# A nanobody against a plastocyanin-like domain from Eucalyptus grandis

The target, a plastocyanin-like domain-containing protein: MGFAEPRWVRFSWDVEKMVDPKHVQFIVINGDRTAPTIRAQRGDIIVVQVRDGLGEDLVIVWQGVEKCKGADQPNPAGQVVTHYCLVAKQAGVFSYQAQSKLQRDAGLQGSIVVL

The starting nanobody: QVQLVEYGGGSVQAGGYLRLSCVASGSTFGILIMGWYRQAPGKERELVASIVGNTMTYYADSVKGRFTISRDNAKNTVYLQMNSLKPEDTAVYYCAANKEDDKEPTYWGQGTQVTVSS

A model of the two together, with the target as the first chain:
Amino acid sequence: MGFAEPRWVRFSWDVEKMVDPKHVQFIVINGDRTAPTIRAQRGDIIVVQVRDGLGEDLVIVWQGVEKCKGADQPNPAGQVVTHYCLVAKQAGVFSYQAQSKLQRDAGLQGSIVVL
Amino acid sequence: QVQLVEYGGGSVQAGGYLRLSCVASGSTFGILIMGWYRQAPGKERELVASIVGNTMTYYADSVKGRFTISRDNAKNTVYLQMNSLKPEDTAVYYCAANKEDDKEPTYWGQGTQVTVSS
């Protein structure tokens, strides 16, 4: 028996700092310097679990994609882990980025592709 | 492995209510998303409601304002309160959960029948 849309998809991100040989700080997600492209289908519920390994505040802004209702429940260890829940209602290309300009410039920005 | 078992299905008249529950057992650590799908005869299975953690929820437009999903993590249980039931809500309701990165739920219950008579 097959599934109808919508579905949910889950991503787990470990966000960390790196320093290259020129002493420029970069942000990696799951060890990759290129921020991942989130790929989903129209109707999907996108859940992103973010483990903040930066040692600083990390807030991701999701542009053009509707958020699920509610807010993350506080977690006793949850200052390190944040969950985002998004609704991919429309096909298109959307973006995400760190709220901090320094973190964006360090590479924390990418795309959401909804087919 | 995770096992999901649904409870609470049955028959009611239109305008009535039912409360479904789904108990997760086994290796339940790390289950973030739980929810309910339904499948009416001759139709594709559709997502009804999802809950992420304890507070972030999604509802299909057809059930908004009538259905409420909630979760008790201490009991590894998710609930679906179904109010103002309509004949169109008649379906088999499946509990689902996601533990791994995937485009679809990893674990499914066997389903519970909900029948709403006119």

The nanobody sat across a face of the target's strands. The target's Trp8 was surrounded by binder Ile33, Tyr37, Leu47, Ser50, Ala96, Asn98 and Pro105. Next to it, CDR3 hydrogen-bonded to the target's Arg10 and Ser12, while CDR2 covered its Ile45, Val47, His83, Cys85 and Val87 and reached the loop around Lys69.

The structures and binding effects described here, however plausible, were all computed and never measured. Every substitution was in the binder, which is numbered sequentially along its chain, without an antibody numbering scheme.

## The flanks of Trp8 and Arg10

The first round combined L32R in CDR1 with V52F in CDR2. Leu32 had rested against the target's Arg10 and His83, and Val52 against its Val47 and Cys85. Predicted affinity went down, and the variant could not be placed with confidence. Arginine beside Arg10 might be repelled, and phenylalanine might overfill the valine's space, but the pair could not be separated.

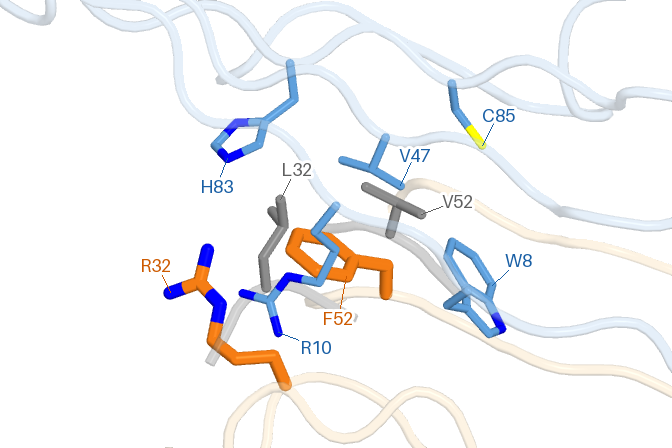
L32R and V52F near target Trp8, Arg10, Val47, His83 and Cys85, with old side chains gray, new ones orange and target residues blue. Here and below, any dashes link polar atoms that lie close in one sampled model; a bond that most other predictions lack is treated as absent in the text.

Back on the starting design, E100Y replaced a CDR3 glutamate that only grazed the target's Arg10. With tyrosine in place, the binder was predicted to bind worse, and no dependable pose emerged. Losing a negative charge near the arginine was one possible cause.

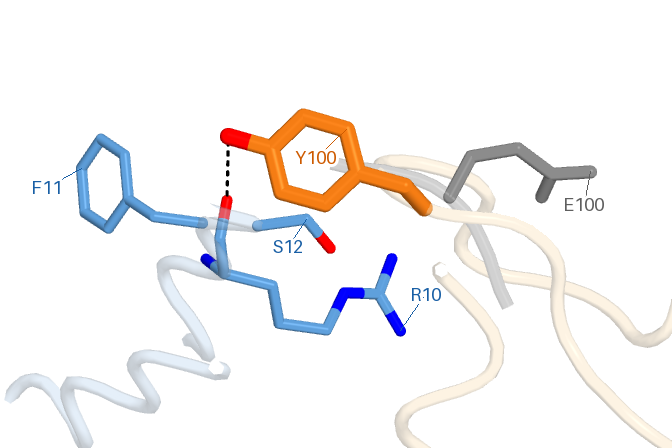
E100Y beside target Arg10, Phe11 and Ser12.

K103S shortened a CDR3 lysine that brushed the target's Trp8 and Val9. In its presence, modelled binding appeared diminished, and the binder's position became uncertain. The lysine's faint contacts did little to explain this.

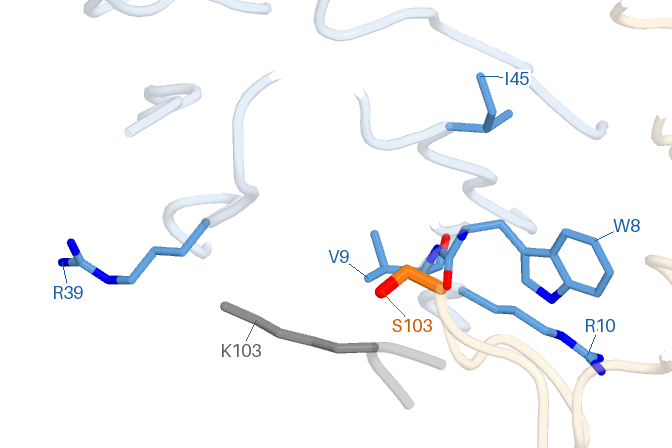
K103S, laid onto the earlier design's pose, with target Trp8, Val9 and Arg10.

K103E then reversed the charge of that same lysine at the edge of the target's Trp8 and Val9. Given this substitution, the binder was expected to bind worse, again without a settled pose. Simply adding an acid in the neighborhood of Arg10 was apparently not enough.

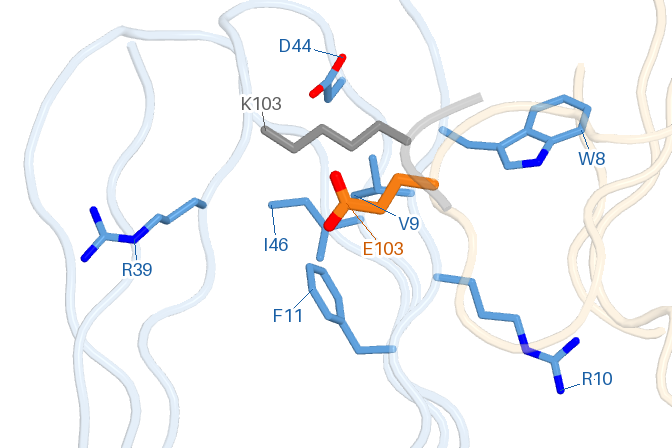
K103E, laid onto the earlier design's pose, with target Trp8, Val9, Arg10 and Phe11.

Y58I changed the CDR2 tyrosine that lay over the target's Ile45 and Val87. I read the prediction as a loss for binding, with no trustworthy placement of the binder. Isoleucine is hydrophobic like those partners, but a branched side chain may have covered them less well than a flat ring.

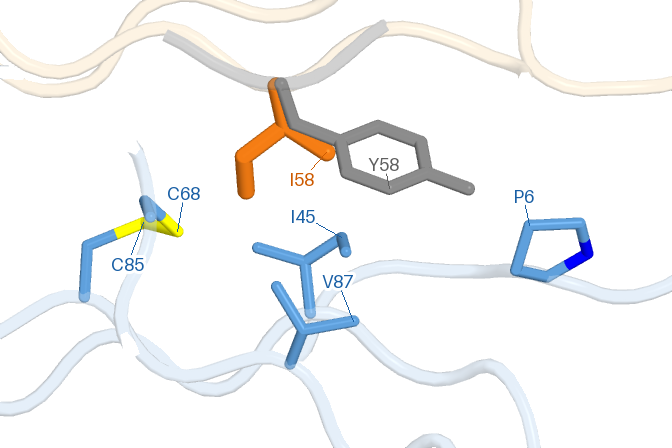
Y58I, laid onto the earlier design's pose, with target Ile45, Cys85 and Val87.

The next round paired N98Q with K103I. Asn98 had packed against the target's Trp8, while Lys103 just reached Trp8 and Val9. Predicted affinity fell, and the complex was too uncertain to interpret. Since both earlier replacements of Lys103 had also fared worse, I suspected K103I, though this round did not isolate it.

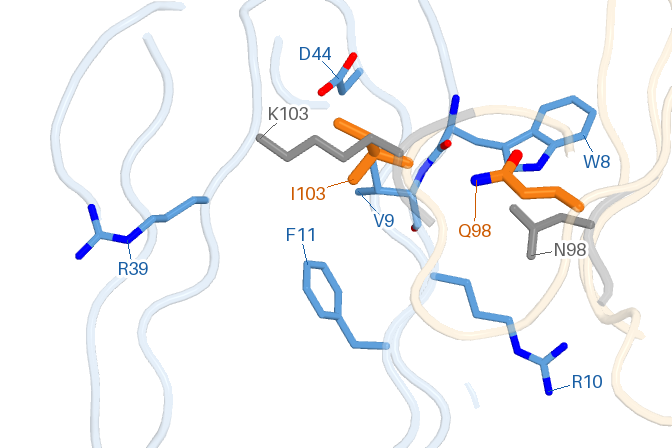
N98Q and K103I, laid onto the earlier design's pose, with target Trp8, Val9 and Arg10.

G30W put tryptophan at a CDR1 glycine that hardly touched the target's Arg10. With it in place, the binder plausibly bound worse, according to a calculation that found no convincing pose. The ring may have lacked room, or the loop may have needed glycine's backbone freedom.

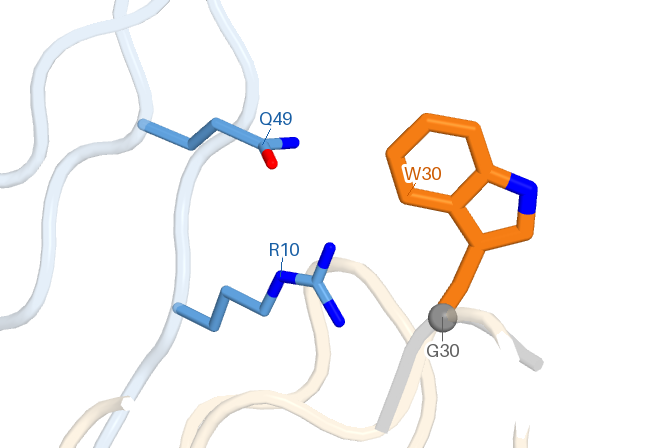
G30W, laid onto the earlier design's pose, with target Arg10 and Gln49.

## Around the Trp8 ring

S50R and D102E came together. Ser50 had sat against the target's Trp8, and Asp102 had made a backbone-to-backbone hydrogen bond with its Arg10. Computed binding appeared diminished, and the pose was unreliable. A long, charged arginine in a serine's space seemed the likelier problem, as glutamate could in principle keep a backbone bond, but neither was tested alone.

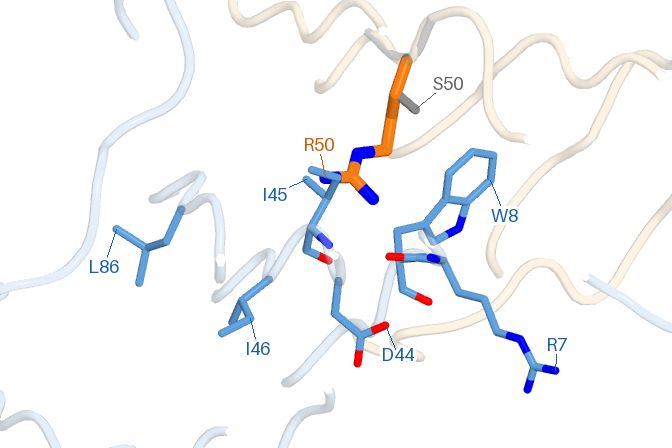
S50R, laid onto the earlier design's pose, with target Arg7, Trp8 and Ile45.

P105E, still on the starting design, replaced a CDR3 proline that leaned on the target's Trp8. Given this glutamate, the binder was predicted to bind far better, and the variant became the running best.

Glu105 itself made no lasting contact with the target. Elsewhere, binder Asn98 gained a hydrogen bond to target Arg10 and binder Glu100 gained one to target Gln49, while binder Leu32 left Arg10 and binder Asp101 lost its bond to target Ser12. Proline restricts the backbone, so I inferred that removing it let CDR3 settle differently. Whether glutamate in particular mattered was untested.

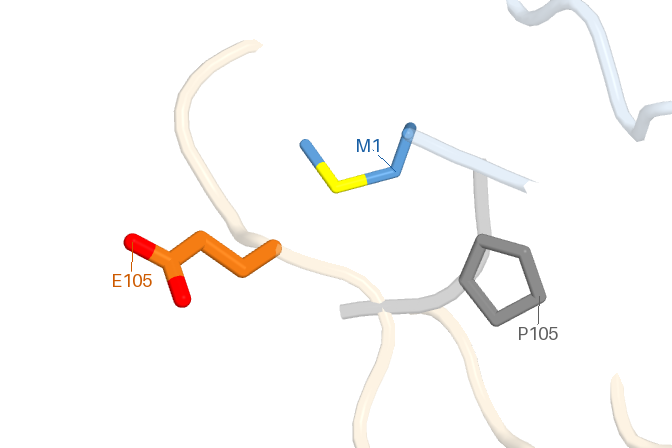
P105E, with the old binder laid onto the new pose and target Met1 drawn.

On this new background came I33L and V52I. Ile33 by now touched the target's Trp8, Arg10 and Val47, and Val52 still touched its Val47 and Cys85. To my eye, the predicted effect on binding was close to neutral, and neither substitution was kept.

Leu33 retained Trp8 and Arg10 but lost Val47, while Ile52 kept both partners. Binder Lys103 picked up Arg10, and binder Tyr37 slipped off Trp8. Similar aliphatic side chains seemed tolerated here, at least as a pair.

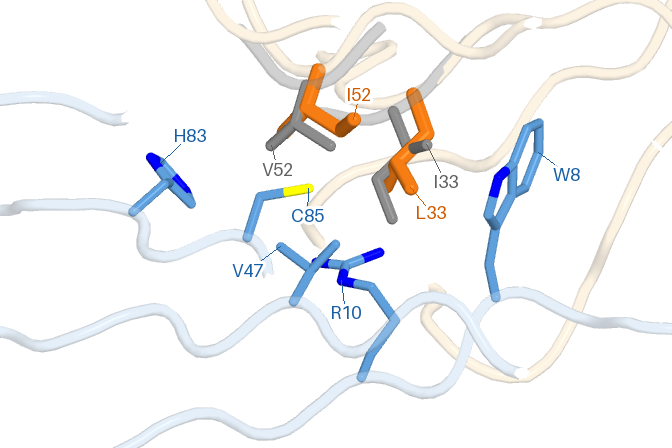
I33L and V52I with target Trp8, Arg10, Val47, His83 and Cys85.

M34S shrank a CDR1 methionine that had only marginal contact with the target's Trp8. Predicted affinity went up, and M34S joined P105E in the running best.

Ser34 was just as peripheral, but binder Glu100 gained a hydrogen bond to target His83, and binder Lys103 packed against target Arg10. This position usually points into a nanobody's core, so the smaller residue probably acted indirectly, by adjusting how the loops sat.

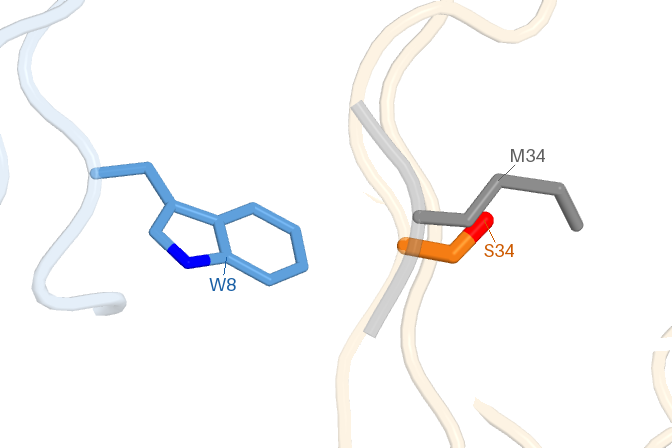
M34S beside target Trp8.

Y58H was then combined with N98Q. Tyr58 covered the target's Ile45 and Val87, and Asn98 packed on its Trp8 while hydrogen-bonding to its Arg10. With both in place, the binder was expected to bind better, and both were carried into the running best.

His58 and Gln98 preserved those contacts, and the binder's framework Leu47 came into contact with Trp8. Histidine kept a flat ring where the isoleucine tried earlier had not, and glutamine kept an amide with longer reach. Neither could take sole credit, but N98Q, part of a losing pair before, was evidently acceptable in this setting.

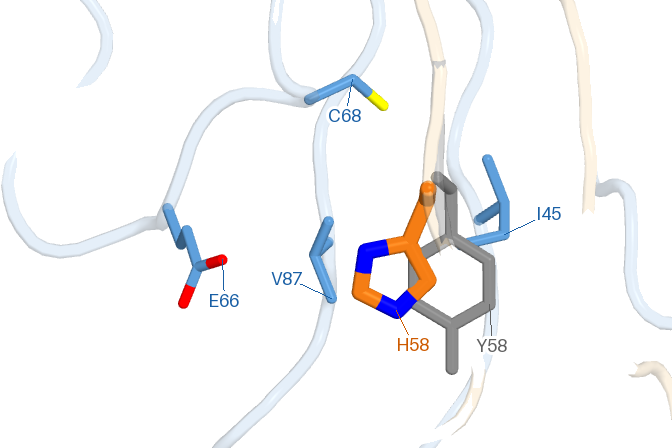
Y58H with target Ile45, Glu66, Cys68 and Val87.

A96R enlarged an alanine at the base of CDR3 that packed against the target's Trp8. In its presence, predicted binding appeared weaker, so the running best stood.

Arg96 still touched Trp8, and binder Thr55 and Met56 gained contacts along the target's Ala71 to Gln73. However, binder Glu100 lost target Gln49 and His83, and binder Lys103 lost target Arg10. The larger residue may have tilted the binder toward CDR2 at the expense of CDR3.

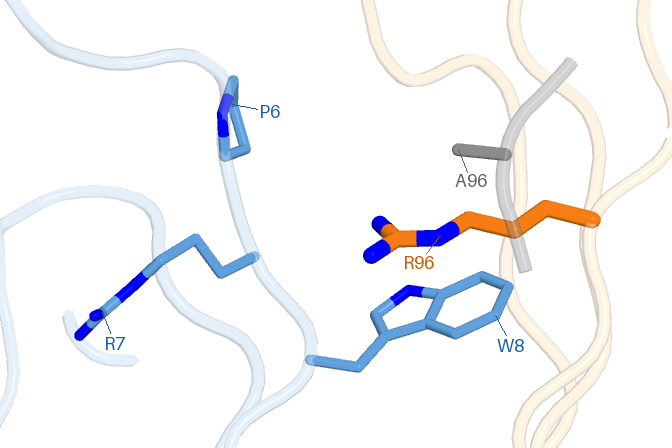
A96R with target Pro6, Arg7 and Trp8.

## CDR1 and the base of CDR3

I33Y introduced an aromatic ring where Ile33 met the target's Trp8, Arg10 and Val47. Given tyrosine there, the binder was predicted to bind far worse.

Tyr33 kept those partners and added a hydrogen bond to Arg10. Binder Asp102 and Lys103 also bonded to Arg10, and binder Asp61 formed a salt bridge with target Lys89. Yet binder Tyr37 and Leu47 came off Trp8, and binder Val52 came off target Cys85. The ring probably wedged the surfaces apart, and the new polar bonds did not seem to repay the lost packing.

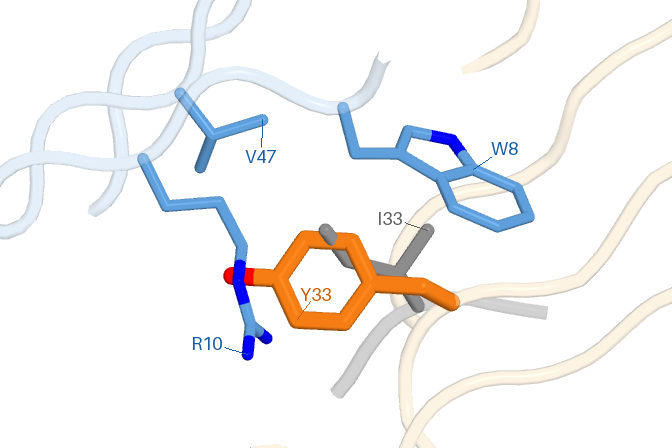
I33Y with target Trp8, Arg10 and Val47.

I33V trimmed that same isoleucine against the target's Trp8, Arg10 and Val47, and came with A97Y, at an alanine that only skimmed Trp8. As I saw it, the pair was a predicted loss for binding.

Val33 no longer reached Arg10, and Tyr97 remained peripheral. Binder Gln98 packed on Arg10, and binder Thr55 and Met56 gained the target's Ala71 and Asp72, but Glu100 and Lys103 lost the same contacts as with A96R. Either a too-short valine or a crowding tyrosine could have shifted CDR3.

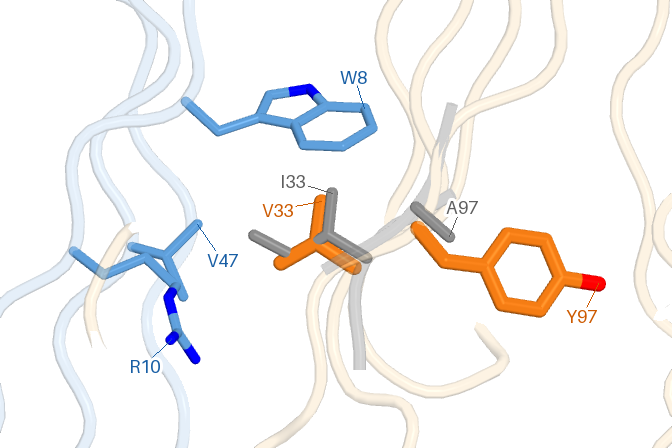
I33V and A97Y with target Trp8, Arg10 and Val47.

G35M added a side chain to a glycine that lay just within reach of the target's Trp8. Predicted affinity dropped sharply, and no credible pose remained. The glycine probably mattered for the space it left, which methionine would have taken from the tryptophan.

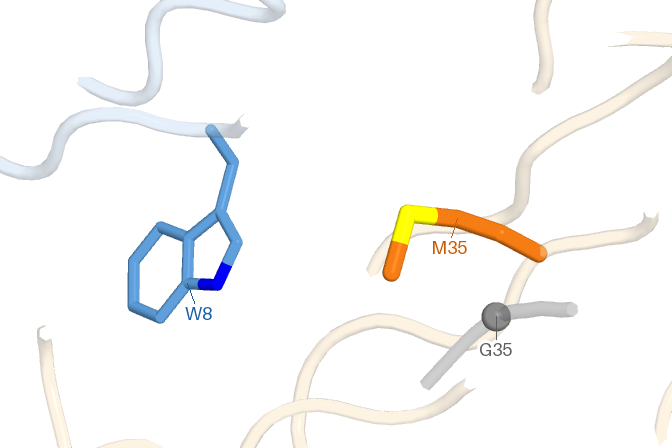
G35M beside target Trp8.

L32E changed the leucine that, in the running best, packed on the target's His83. With glutamate in place, the binder was computed to bind worse.

Glu32 kept that packing, hydrogen-bonded to His83 and formed a salt bridge with target Arg10. Meanwhile, binder Gln98 lost its bond to Arg10, and binder Glu100 lost target Gln49 and His83. The new acid seemed to compete with CDR3 for the same partners. Neither charge tried at position 32 had helped, although the arginine had not been tested alone.

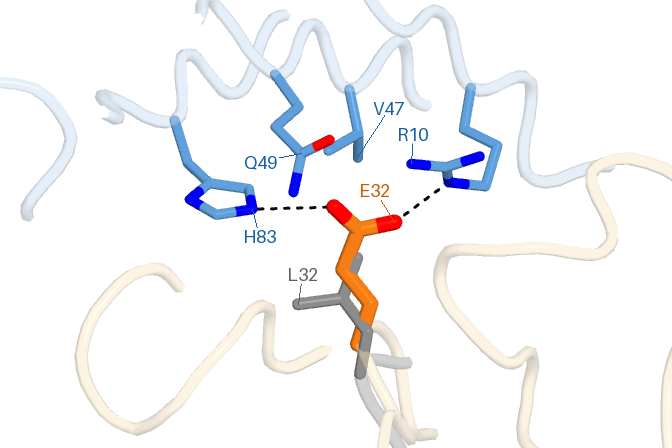
L32E with target Arg10, Val47, Gln49 and His83.

## What this target wants

The best design overall carried M34S, Y58H, N98Q and P105E. Its modelled interface was confident, and it was predicted to bind far better than the starting nanobody.

Its sequence: QVQLVEYGGGSVQAGGYLRLSCVASGSTFGILISGWYRQAPGKERELVASIVGNTMTHYADSVKGRFTISRDNAKNTVYLQMNSLKPEDTAVYYCAAQKEDDKEETYWGQGTQVTVSS

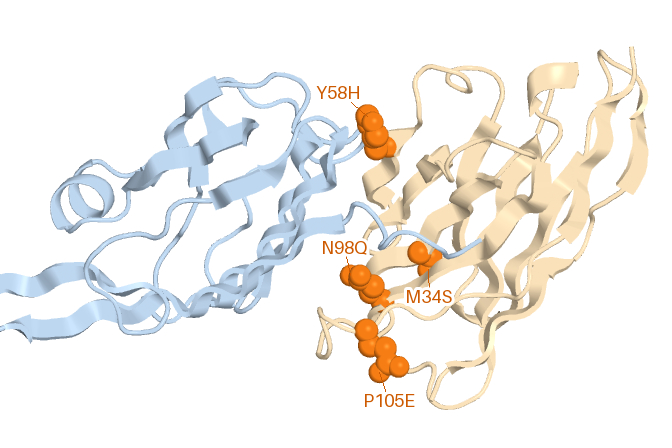
The whole final complex, with the target pale blue, the binder pale orange and the side chains that differ from the start as orange spheres.

The predictions favored a snug enclosure for the target's Trp8, built from binder Ile33, Tyr37, Leu47 and Gln98, with small residues at 35, 50 and 96. Ser50 also hydrogen-bonded to the tryptophan in the best design. Position 33 suited a mid-sized aliphatic side chain, as did position 52 over the target's Val47 and Cys85. Position 58 seemed to need a flat ring over the target's Ile45 and Val87, with binder Met56 and Thr57 holding the adjoining surface and loop.

On the polar side, the predictions favored leaving the target's Arg10, Gln49 and His83 largely to CDR3: an amide at 98, the backbone at 99 and 100, glutamate at 100 and lysine at 103, with an uncharged leucine nearby at 32. Glutamate in place of Pro105 and serine in place of Met34 both helped, apparently indirectly. They disfavored bulk at binder positions 30, 33, 35 and 96, and new salt bridges or hydrogen bonds that came at the cost of the Trp8 packing or the existing CDR3 contacts.